Fitting an antibody to a TfoX/Sxy family protein

How does a binder cover a surface that mixes opposite charges with small greasy patches? This site, on a TfoX/Sxy family protein from an Actinomycetes bacterium, is built of helices and loops in which acidic side chains lie among arginines, alanines and leucines. Any charged group the binder covers gives up water and needs a partner in return.

The target's sequence is: MTDEPEAYRRLVEALLASDPAVSEAQMMGMPSLKLGSKMFGGLTGGHLVLRIGRGRAGELIESGRAKPFDPSGRDRPMKDWAMFPEPDDDWLALAEEAKGQTL

The starting antibody Fv is: VH: DVKLQESGGGLVQPGGSLKLSCAASGFTFSVDSMSWVRQTPEKRLEWVAYISGIGTVIYYPDTVKGRFTISRDNAKNTLYLQMNSLKEDTAMYYCARRVFSSGSSPGKEVWGAGTTVTVSS VL: DIQMTQSPSSLSASLGGKVTITCKASQDIYGYLAWYQHKPGKGPRLLIHYTSKLAPGIPSRFSGSGSGRDYSFSISNLEPEDIATYYCLQELPIRTFGGGTKLEIK

Folding the sequences together gives this model.
């Protein structure tokens, strides 16, 4: 529940400092990130999830760089989202990409 | 097996233009972010351009913004740097790739050997 | 752009000793700080990212710490192969390097 990685906190602080349209929210107990009213990211099970677009998500998943995001657990992954289980200094660049696709 | 090879460096007059290329092999080019980094004659390192895998996120520092353009052709596995209005831009130019880590596969950073740009009056 | 002030610009130390290099950012960089080694004739080598995480294959005698604007990098048990120039890099968009620290071993 309060199992938030330091890398996620660092990411959120950087995004909030750089863009006043970005905000934090809680969606069904999941920490989330919004651009205006639209959700583009969040944290589930200690892993970053991003709405990064179907094509880009597919590429990242096929290459092994990300995993499918399946919040229901019923083998119904959200095709325009990807899950990033390991902290990486590229999380900021990936989140900016997801933010840009949300507009 | 991952390989980056820069080309296109040379001597150019102030105010001139030059286009650098970086040929990539041994990885899925379209997934990875790419960068251009230069080392000045004073041995300073400068990150001069960044582009995401599909090319939708691009960053430049103030020193080159408006003069340099990074681009990529994912069909040709090639990264480019168009440099215009050249001035204090003499340096060794490297292309670099940061591989995003996934699960138990830690990321690797790969650099080319560099190509030299000399701006001479 | 975020400016990085790296200190010292050069230093000299004995084999087996320990050195510490610092970088100060012009604003909070939220731990997005890497350390690089650069030797003549080679491309830069990533040592540490995310302030304190060793890159693959980097020995534990390299370490990093810090937060906010203030970051430190240390090498313990200095070896002859550690002769190089070291740079910090803040990794927020737009990325910027510190001015470098030339390490000599006497």
């Amino acid at each position: 529940m309060t199992d938030e990685p330091e890398a996620y906190r660092r990411l959120v602080e950087a995004l909030l400092a750089s863009d006043p349209a970005v905000s934090e929210a809680q969606m069904m107990g999941m920490p989330s990130l919004k651009l205006g009213s639209k959700m583009f990211g969040g944290l589930t099970g200690g892993h970053l999830v991003l709405r990064i677009g179907r094509g880009r998500a597919g590429e990242l998943i096929e290459s092994g760089r990300a995993k499918p995001f399946d919040p229901s657990g019923r083998d119904r992954p959200m095709k325009d989202w990807a899950m990033f289980p390991e902290p990486d200094d590229d999380w900021l660049a990936l989140a900016e990409e997801a933010k840009g696709q949300t507009l | 097996d991952v390989k980056l090879q820069e080309s296109g460096g040379g001597l150019v007059q102030p105010g001139g233009s030059l286009k650098l290329s970086c040929a990539a092999s041994g990885f899925t080019f379209s997934v990875d972010s790419m960068s251009w980094v230069r080392q000045t004659p004073e041995k300073r390192l400068e990150w001069v351009a960044y582009i995401s895998g599909i090319g939708t996120v691009i960053y430049y520092p103030d020193t080159v913004k408006g003069r340099f353009t990074i681009s990529r052709d994912n069909a040709k596995n090639t990264l480019y740097l168009q440099m215009n209005s050249l001035k204090e831009d003499t340096a060794m130019y490297y292309c670099a790739r940061r591989v995003f880590s996934s699960g138990s596969s830690p990321g690797k950073e790969v650099w080319g050997a560099g190509t030299t740009v000399t701006v001479s009056s | 752009d975020i400016q990085m002030t790296q200190s010292p610009s050069s230093l000299s130390a004995s084999l087996g000793g320990k050195v510490t290099i610092t970088c100060k950012a012009s604003q909070d960089i939220y731990g997005y700080l890497a350390w690089y080694q650069h030797k003549p004739g080679k491309g830069p080598r990533l040592l540490i990212h995310y302030t304190s995480k060793l890159a693959p294959g980097i020995p534990s005698r390299f370490s990093g710490s810090g937060s906010g604007r203030d970051y430190s990098f240390s090498i313990s048990n200095l070896e002859p192969e550690d002769i190089a120039t070291y740079y910090c890099l803040q990794e927020l968009p737009i990325r910027t390097f510190g001015g470098g620290t030339k390490l000599e071993i006497k």

Every structure and every change in binding described here is calculated, and none is measured. Binder residues carry HC for heavy chain or LC for light chain, and unmarked residues belong to the target. Numbering runs sequentially along each chain and follows no antibody scheme. The starting design is the first running best.

1. HC R98N, HC F100I and LC E91D: good idea or bad idea for binding? Bad idea, as predicted binding drops sharply. In the running best, HC Arg98 forms a salt bridge with Asp89, HC Phe100 rests against Asp90 and Leu94, and LC Glu91 sits near the like charge of Asp89. The candidate cannot be placed reliably, so its contacts are unknown. It gives up a positive charge and an aromatic ring while keeping the acid, but no single mutation can be blamed.

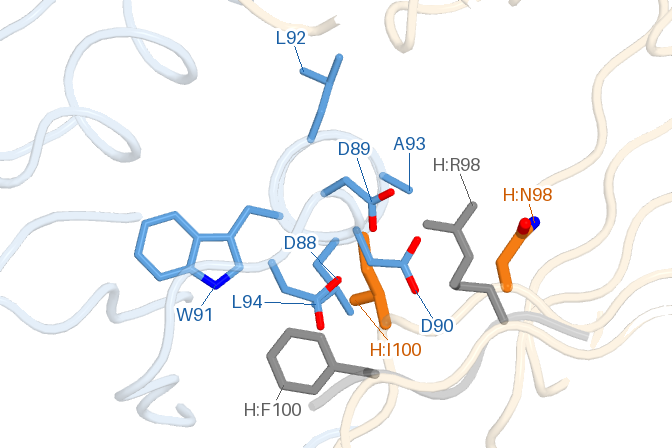
HC F100I and HC R98N are overlaid on the earlier pose near Asp89, Asp90 and Leu94, with old side chains gray, new ones orange and target residues blue. Dashes in these pictures mark polar contacts in a single prediction; some don't hold up in repeat predictions, and the text doesn't count them.

2. With LC K53E and LC L92S, would the binder hold the target more firmly? No, far less firmly, the prediction says. LC Lys53 only grazes Pro87, while LC Leu92 makes a hydrophobic contact with the target's own Leu92. No trustworthy pose emerges. Plausibly, serine is too small and polar to replace that contact, and the new glutamate is unwelcome beside an acidic loop.

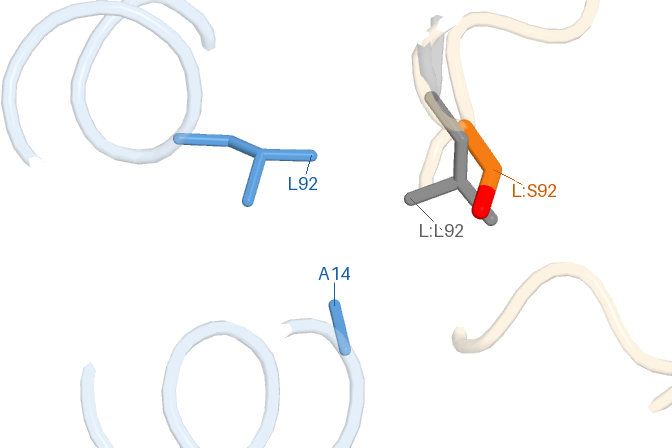
LC L92S is overlaid on the earlier pose beside the target's Ala14 and Leu92.

3. What is the net effect on binding of HC F100N with LC Y30L? A large predicted loss. Two rings go at once: HC Phe100 from Asp90 and Leu94, and LC Tyr30 from a helix face made of Arg10, Glu13, Ala14 and Ala17. The candidate's position is uncertain. Asparagine is a poor partner for leucine, and leucine covers less helix than tyrosine, so either mutation could be responsible.

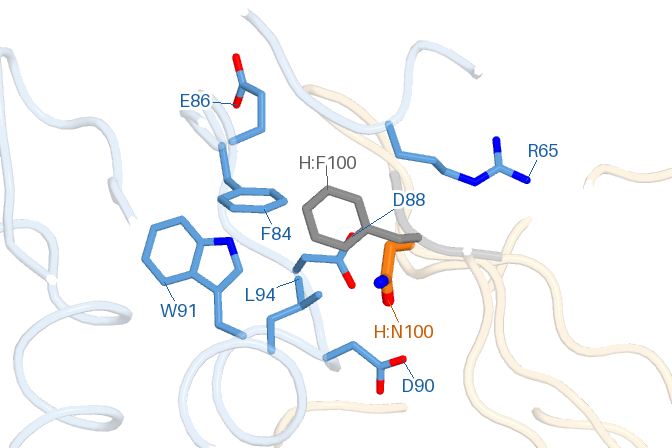
HC F100N is shown with Arg65, Asp90 and Leu94 among the surrounding target residues.

4. Is HC S101P a good move or a bad one? A bad one, since modelled binding falls. HC Ser101 hydrogen-bonds to Asp88 through both its side chain and its backbone. Proline has neither a hydroxyl nor a backbone NH, and it restricts the shape of the loop. The new pose is unresolved, but lost hydrogen bonding is a reasonable explanation.

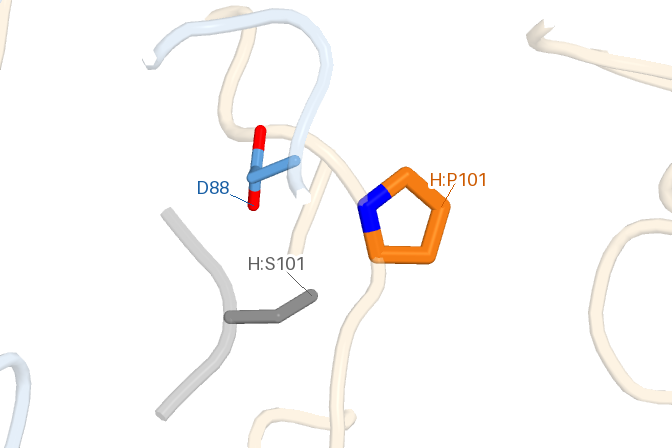
HC S101P is overlaid on the earlier pose next to Asp88.

5. Would LC Y30Q, LC Y50F and LC P93L tighten the hold? No, it is expected to be much looser. LC Tyr30 covers the helix around Ala14, LC Tyr50 leans on Asp89, and LC Pro93 meets the target's Leu92. The mutations remove a ring, a hydroxyl and a backbone constraint, respectively. Without a dependable pose, their effects cannot be separated.

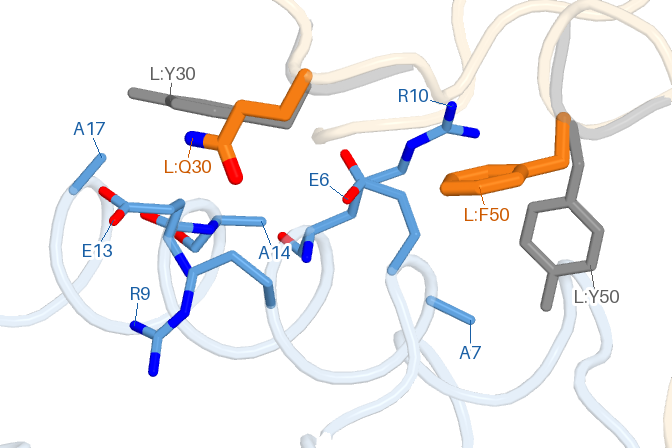
LC Y50F and LC Y30Q are overlaid on the earlier pose near Ala7, Arg10, Glu13, Ala14 and Ala17.

6. Where does binding end up after HC D32Q, HC G53S and LC Y50F? Lower, by prediction. HC Asp32 forms a salt bridge with Arg65, which neutral glutamine cannot reproduce. HC Gly53 merely brushes Arg56, and LC Tyr50 again loses its hydroxyl near Asp89. The missing charge pair is a natural suspect, though this candidate also lacks a clear placement.

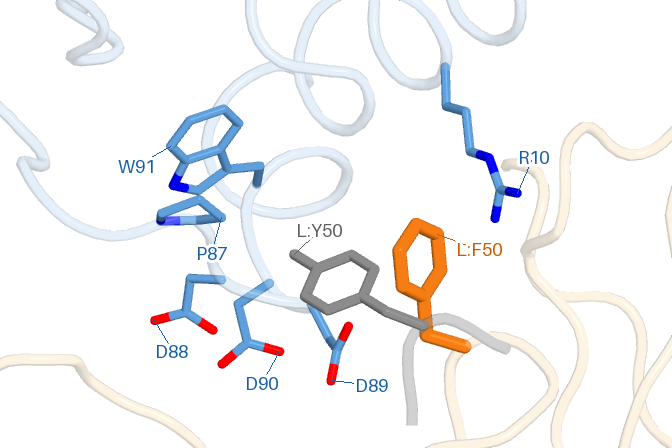
LC Y50F is shown with Arg10, Asp88, Asp89 and Asp90.

7. HC V31I with HC G103L: good or bad for binding? Good, as predicted affinity rises. HC Val31 has a backbone hydrogen bond to Arg56 and lies against Glu59, Ser63 and Arg65. HC Ile31 keeps that bond and, of the other contacts, just Arg65. HC Gly103 skims Glu86, whereas HC Leu103 lightly reaches Lys67 and Pro85 as well. Extra nonpolar surface may help, but these contacts do not clearly account for the gain. Both mutations enter the running best.

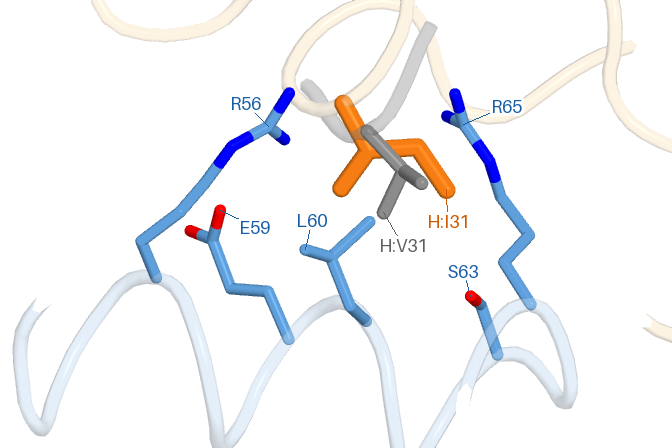
HC V31I is shown among Arg56, Glu59, Ser63 and Arg65.

8. Would the binder grip more firmly with HC S33E? Yes, far more firmly, according to the calculation. HC Ser33 has no stable contact with the target, and HC Glu33 only grazes Ala93, so direct contact does not explain the result. Elsewhere, the HC Gly53 backbone gains a hydrogen bond to Glu97, and HC Ser101 bonds to Asp90 through backbone and side chain. Meanwhile, HC Arg98 loses its salt bridge with Asp89 and HC Phe100 leaves Arg65. The glutamate probably acts indirectly, by changing how the loops sit, and it is carried forward.

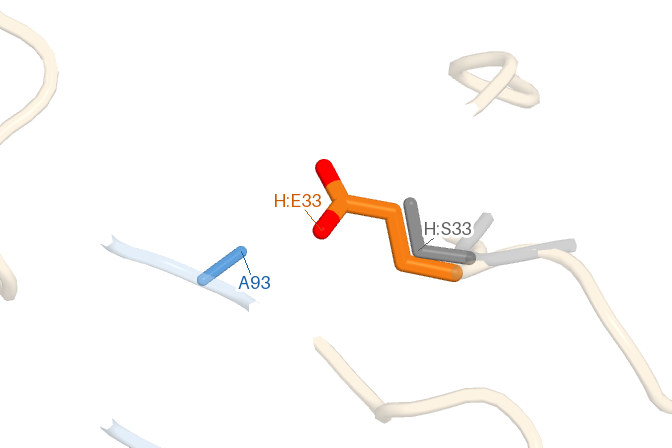
HC S33E is shown beside Ala93.

9. What do HC S30A, LC G31A and LC Y32L do to binding overall? They bring a large predicted loss. HC Ser30 sits at the fringe of Arg56 and Glu59, and LC Gly31 at the fringe of Arg10. LC Tyr32 is much more involved: it now nestles among Arg10, Ala14, Asp89 and Leu92 and hydrogen-bonds to the backbone of Leu11. Leucine cannot supply that bond, making LC Y32L the likeliest cause, although the candidate's pose is undetermined.

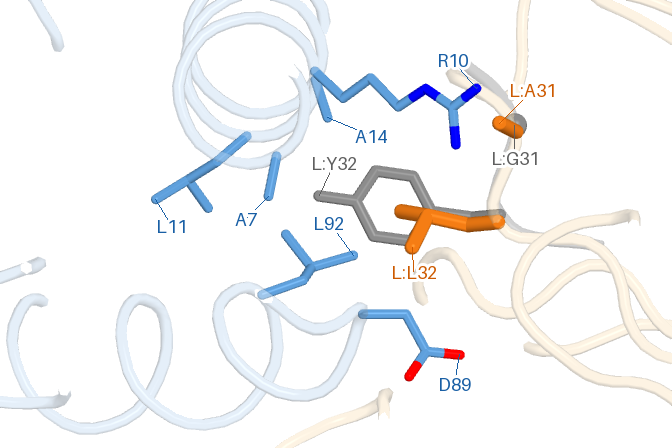
LC Y32L and LC G31A are overlaid on the earlier pose near Arg10, Leu11, Ala14, Asp89 and Leu92.

10. Does LC Y32P help or hurt? It hurts, and predicted binding drops steeply. No reliable pose is found, but this mutation stands alone. Proline removes the ring that fills the space between Arg10 and Leu92, along with the hydroxyl that reaches Leu11, and it may also bend the loop. Leucine lacks the same ring and hydroxyl, so both results suggest that the position suits tyrosine.

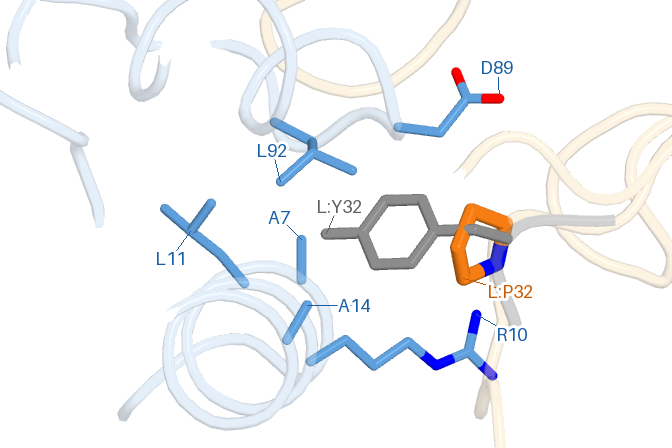
LC Y32P is overlaid on the earlier pose among Arg10, Leu11, Ala14, Asp89 and Leu92.

11. Would HC L103D and LC Y50D give a firmer hold? No, the modelled hold is far weaker. HC Leu103 lightly meets Gly64 and Arg65. LC Tyr50 now spreads across Ala7, Arg10, Asp88 and Asp89, with a backbone hydrogen bond to Asp89. An aspartate there would lose the broad contact and face acidic neighbors. Repulsion is a sensible guess, but the mutations come together and the pose is unsettled.

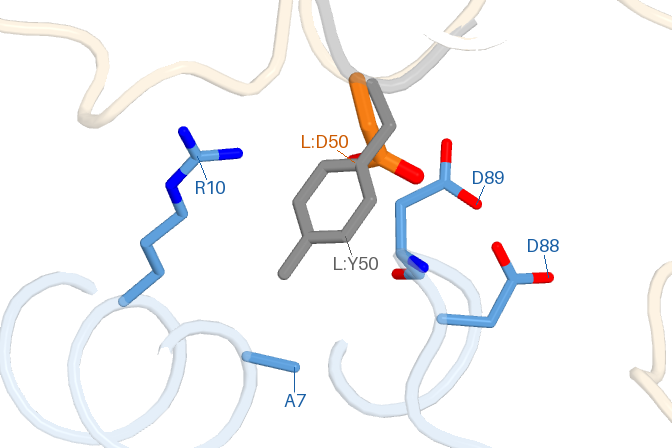
LC Y50D is overlaid on the earlier pose near Ala7, Arg10, Asp88 and Asp89.

12. What is the net result of HC F100I, HC S104G and LC Y30F? A large loss in computed binding. HC Phe100 lies against Asp90, Ala93 and Leu94. HC Ile100 keeps Asp90 but trades the hydrophobic partners for Arg65, with which it makes a backbone hydrogen bond. LC Phe30 covers Glu13, Ala14 and Ala17 as the tyrosine does, and HC position 104 has no steady contact either way. HC Arg98 gains salt bridges with Asp89 and Asp90, while LC Tyr50 loses its backbone bond to Asp89. Added salt bridges are evidently no guarantee of a better prediction.

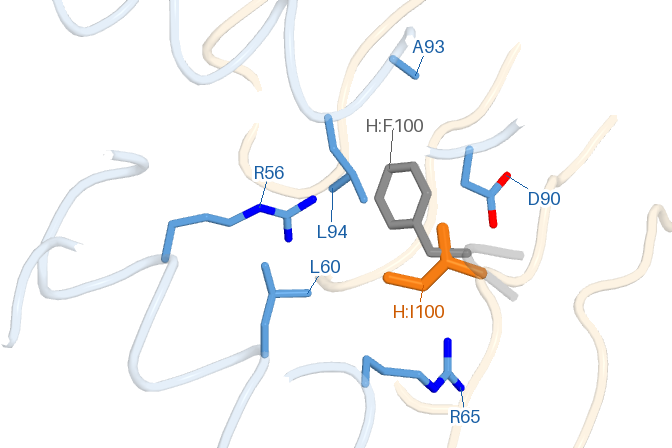
HC F100I is shown with Arg65, Asp90, Ala93 and Leu94.

13. HC I54S, HC F100L and HC S104G: good idea or bad? Good idea, since predicted affinity rises. HC Ser54 keeps the isoleucine's contact with Arg56 and adds a hydrogen bond to Glu97, as the HC Gly53 bond to that residue disappears. HC Leu100 touches Arg65 and Asp90, HC Gly104 still has no lasting contact, and HC Arg98 gains a salt bridge with Asp90. Leucine gives up Ala93 and Leu94 just as isoleucine does, so that loss alone cannot explain the previous candidate. The new hydroxyl or leucine's different branching may matter, but neither is isolated. All three mutations join the running best.

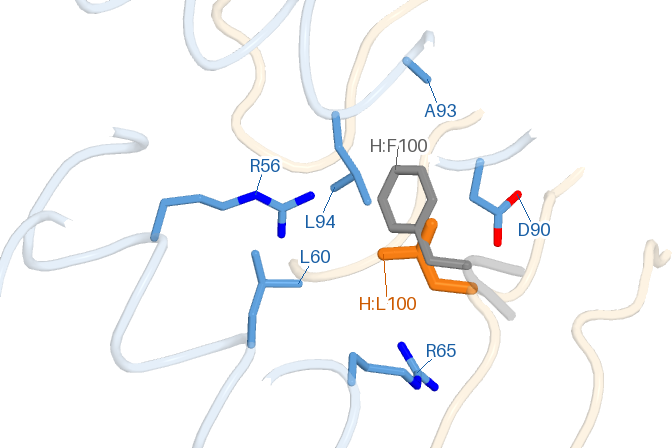
HC F100L is shown with Arg65, Asp90, Ala93 and Leu94.

14. Had the binder carried HC L100P, would it hold on more firmly? No, much less firmly, by prediction. HC Leu100 touches both Arg65 and Asp90, whereas HC Pro100 retains only Asp90. Its short ring reaches less far and fixes the backbone angle, which probably disturbs a loop that lies directly against the target.

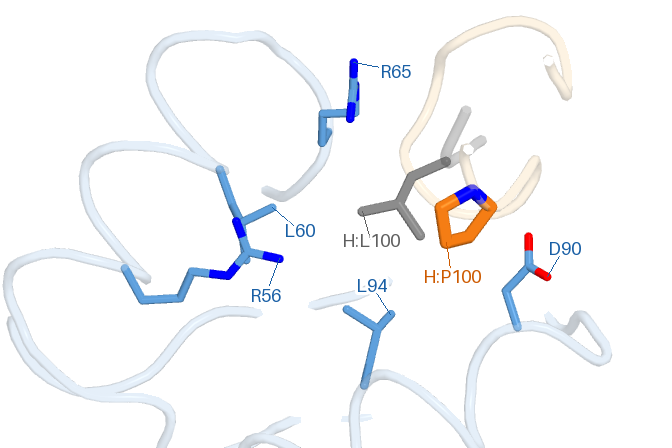
HC L100P is shown with Arg65, Asp90 and Leu94.

15. How does binding change, on balance, with HC V99S? There is a predicted net gain. Valine and serine both just skim Arg65, so the visible changes lie nearby. HC Ser101 settles against Arg65, and HC Leu103 against Arg65 and Pro85. HC Leu100 loses its packing with Arg65 and Asp90, and the salt bridge from HC Arg98 to Asp90 goes. A smaller, unbranched side chain may let the loop seat itself better, and the mutation is kept.

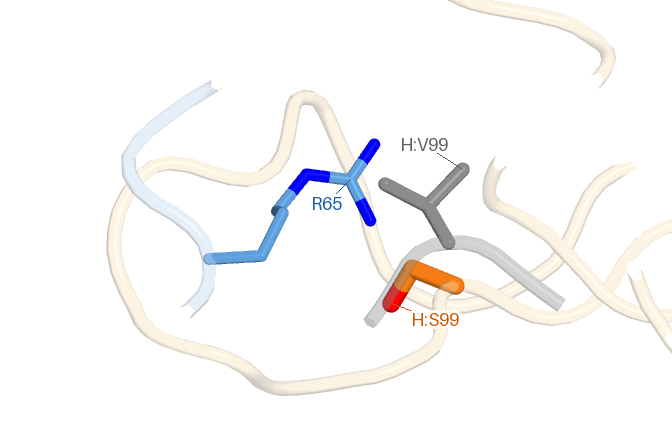
HC V99S is shown beside Arg65.

The best design overall carries HC V31I, S33E, I54S, V99S, F100L, G103L and S104G, with LC unchanged. It is predicted to bind far better than the start, and its modelled interface is well defined.

Its sequence is: VH: DVKLQESGGGLVQPGGSLKLSCAASGFTFSIDEMSWVRQTPEKRLEWVAYISGSGTVIYYPDTVKGRFTISRDNAKNTLYLQMNSLKEDTAMYYCARRSLSSLGSPGKEVWGAGTTVTVSS VL: DIQMTQSPSSLSASLGGKVTITCKASQDIYGYLAWYQHKPGKGPRLLIHYTSKLAPGIPSRFSGSGSGRDYSFSISNLEPEDIATYYCLQELPIRTFGGGTKLEIK

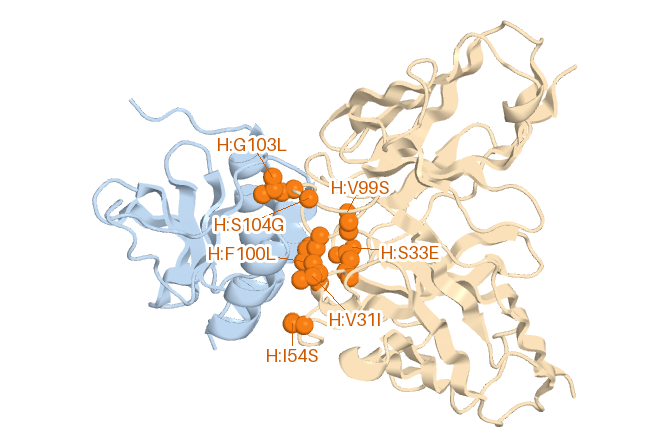
The whole final complex is shown with the target pale blue, the binder pale orange and side chains that differ from the start as orange spheres.

So what does this target want? On the LC side, the predictions favor tyrosines: LC Tyr30 over Ala14 and Ala17, LC Tyr32 reaching the Leu11 backbone, and LC Tyr50 across Arg10 and the acidic loop. Only LC position 32 is tested alone. In the final model, Asp88 and Asp89 are met by HC Lys108, with LC Lys53 also pairing with Asp88 and LC His49 bonding to Asp89.

On the HC side, the predictions favor the acid of HC Asp32 opposite Arg65, with nonpolar HC Ile31 and HC Leu103 against that arginine and HC Leu100 touching Leu94. Hydroxyls serve the exposed acids: HC Ser30 at Glu59, HC Ser54 at Glu97 and HC Tyr59 at Glu96. The backbones of HC Ser101 and HC Ser102 bond to Asp90. HC Glu33 and HC Ser99 each improve predicted binding on their own, apparently by positioning their neighbors.

The predictions argue against proline at HC positions 100 and 101 or LC position 32. Less certainly, they also disfavor replacing the LC tyrosines, neutralizing HC Asp32 and putting new acids beside Asp88 and Asp89.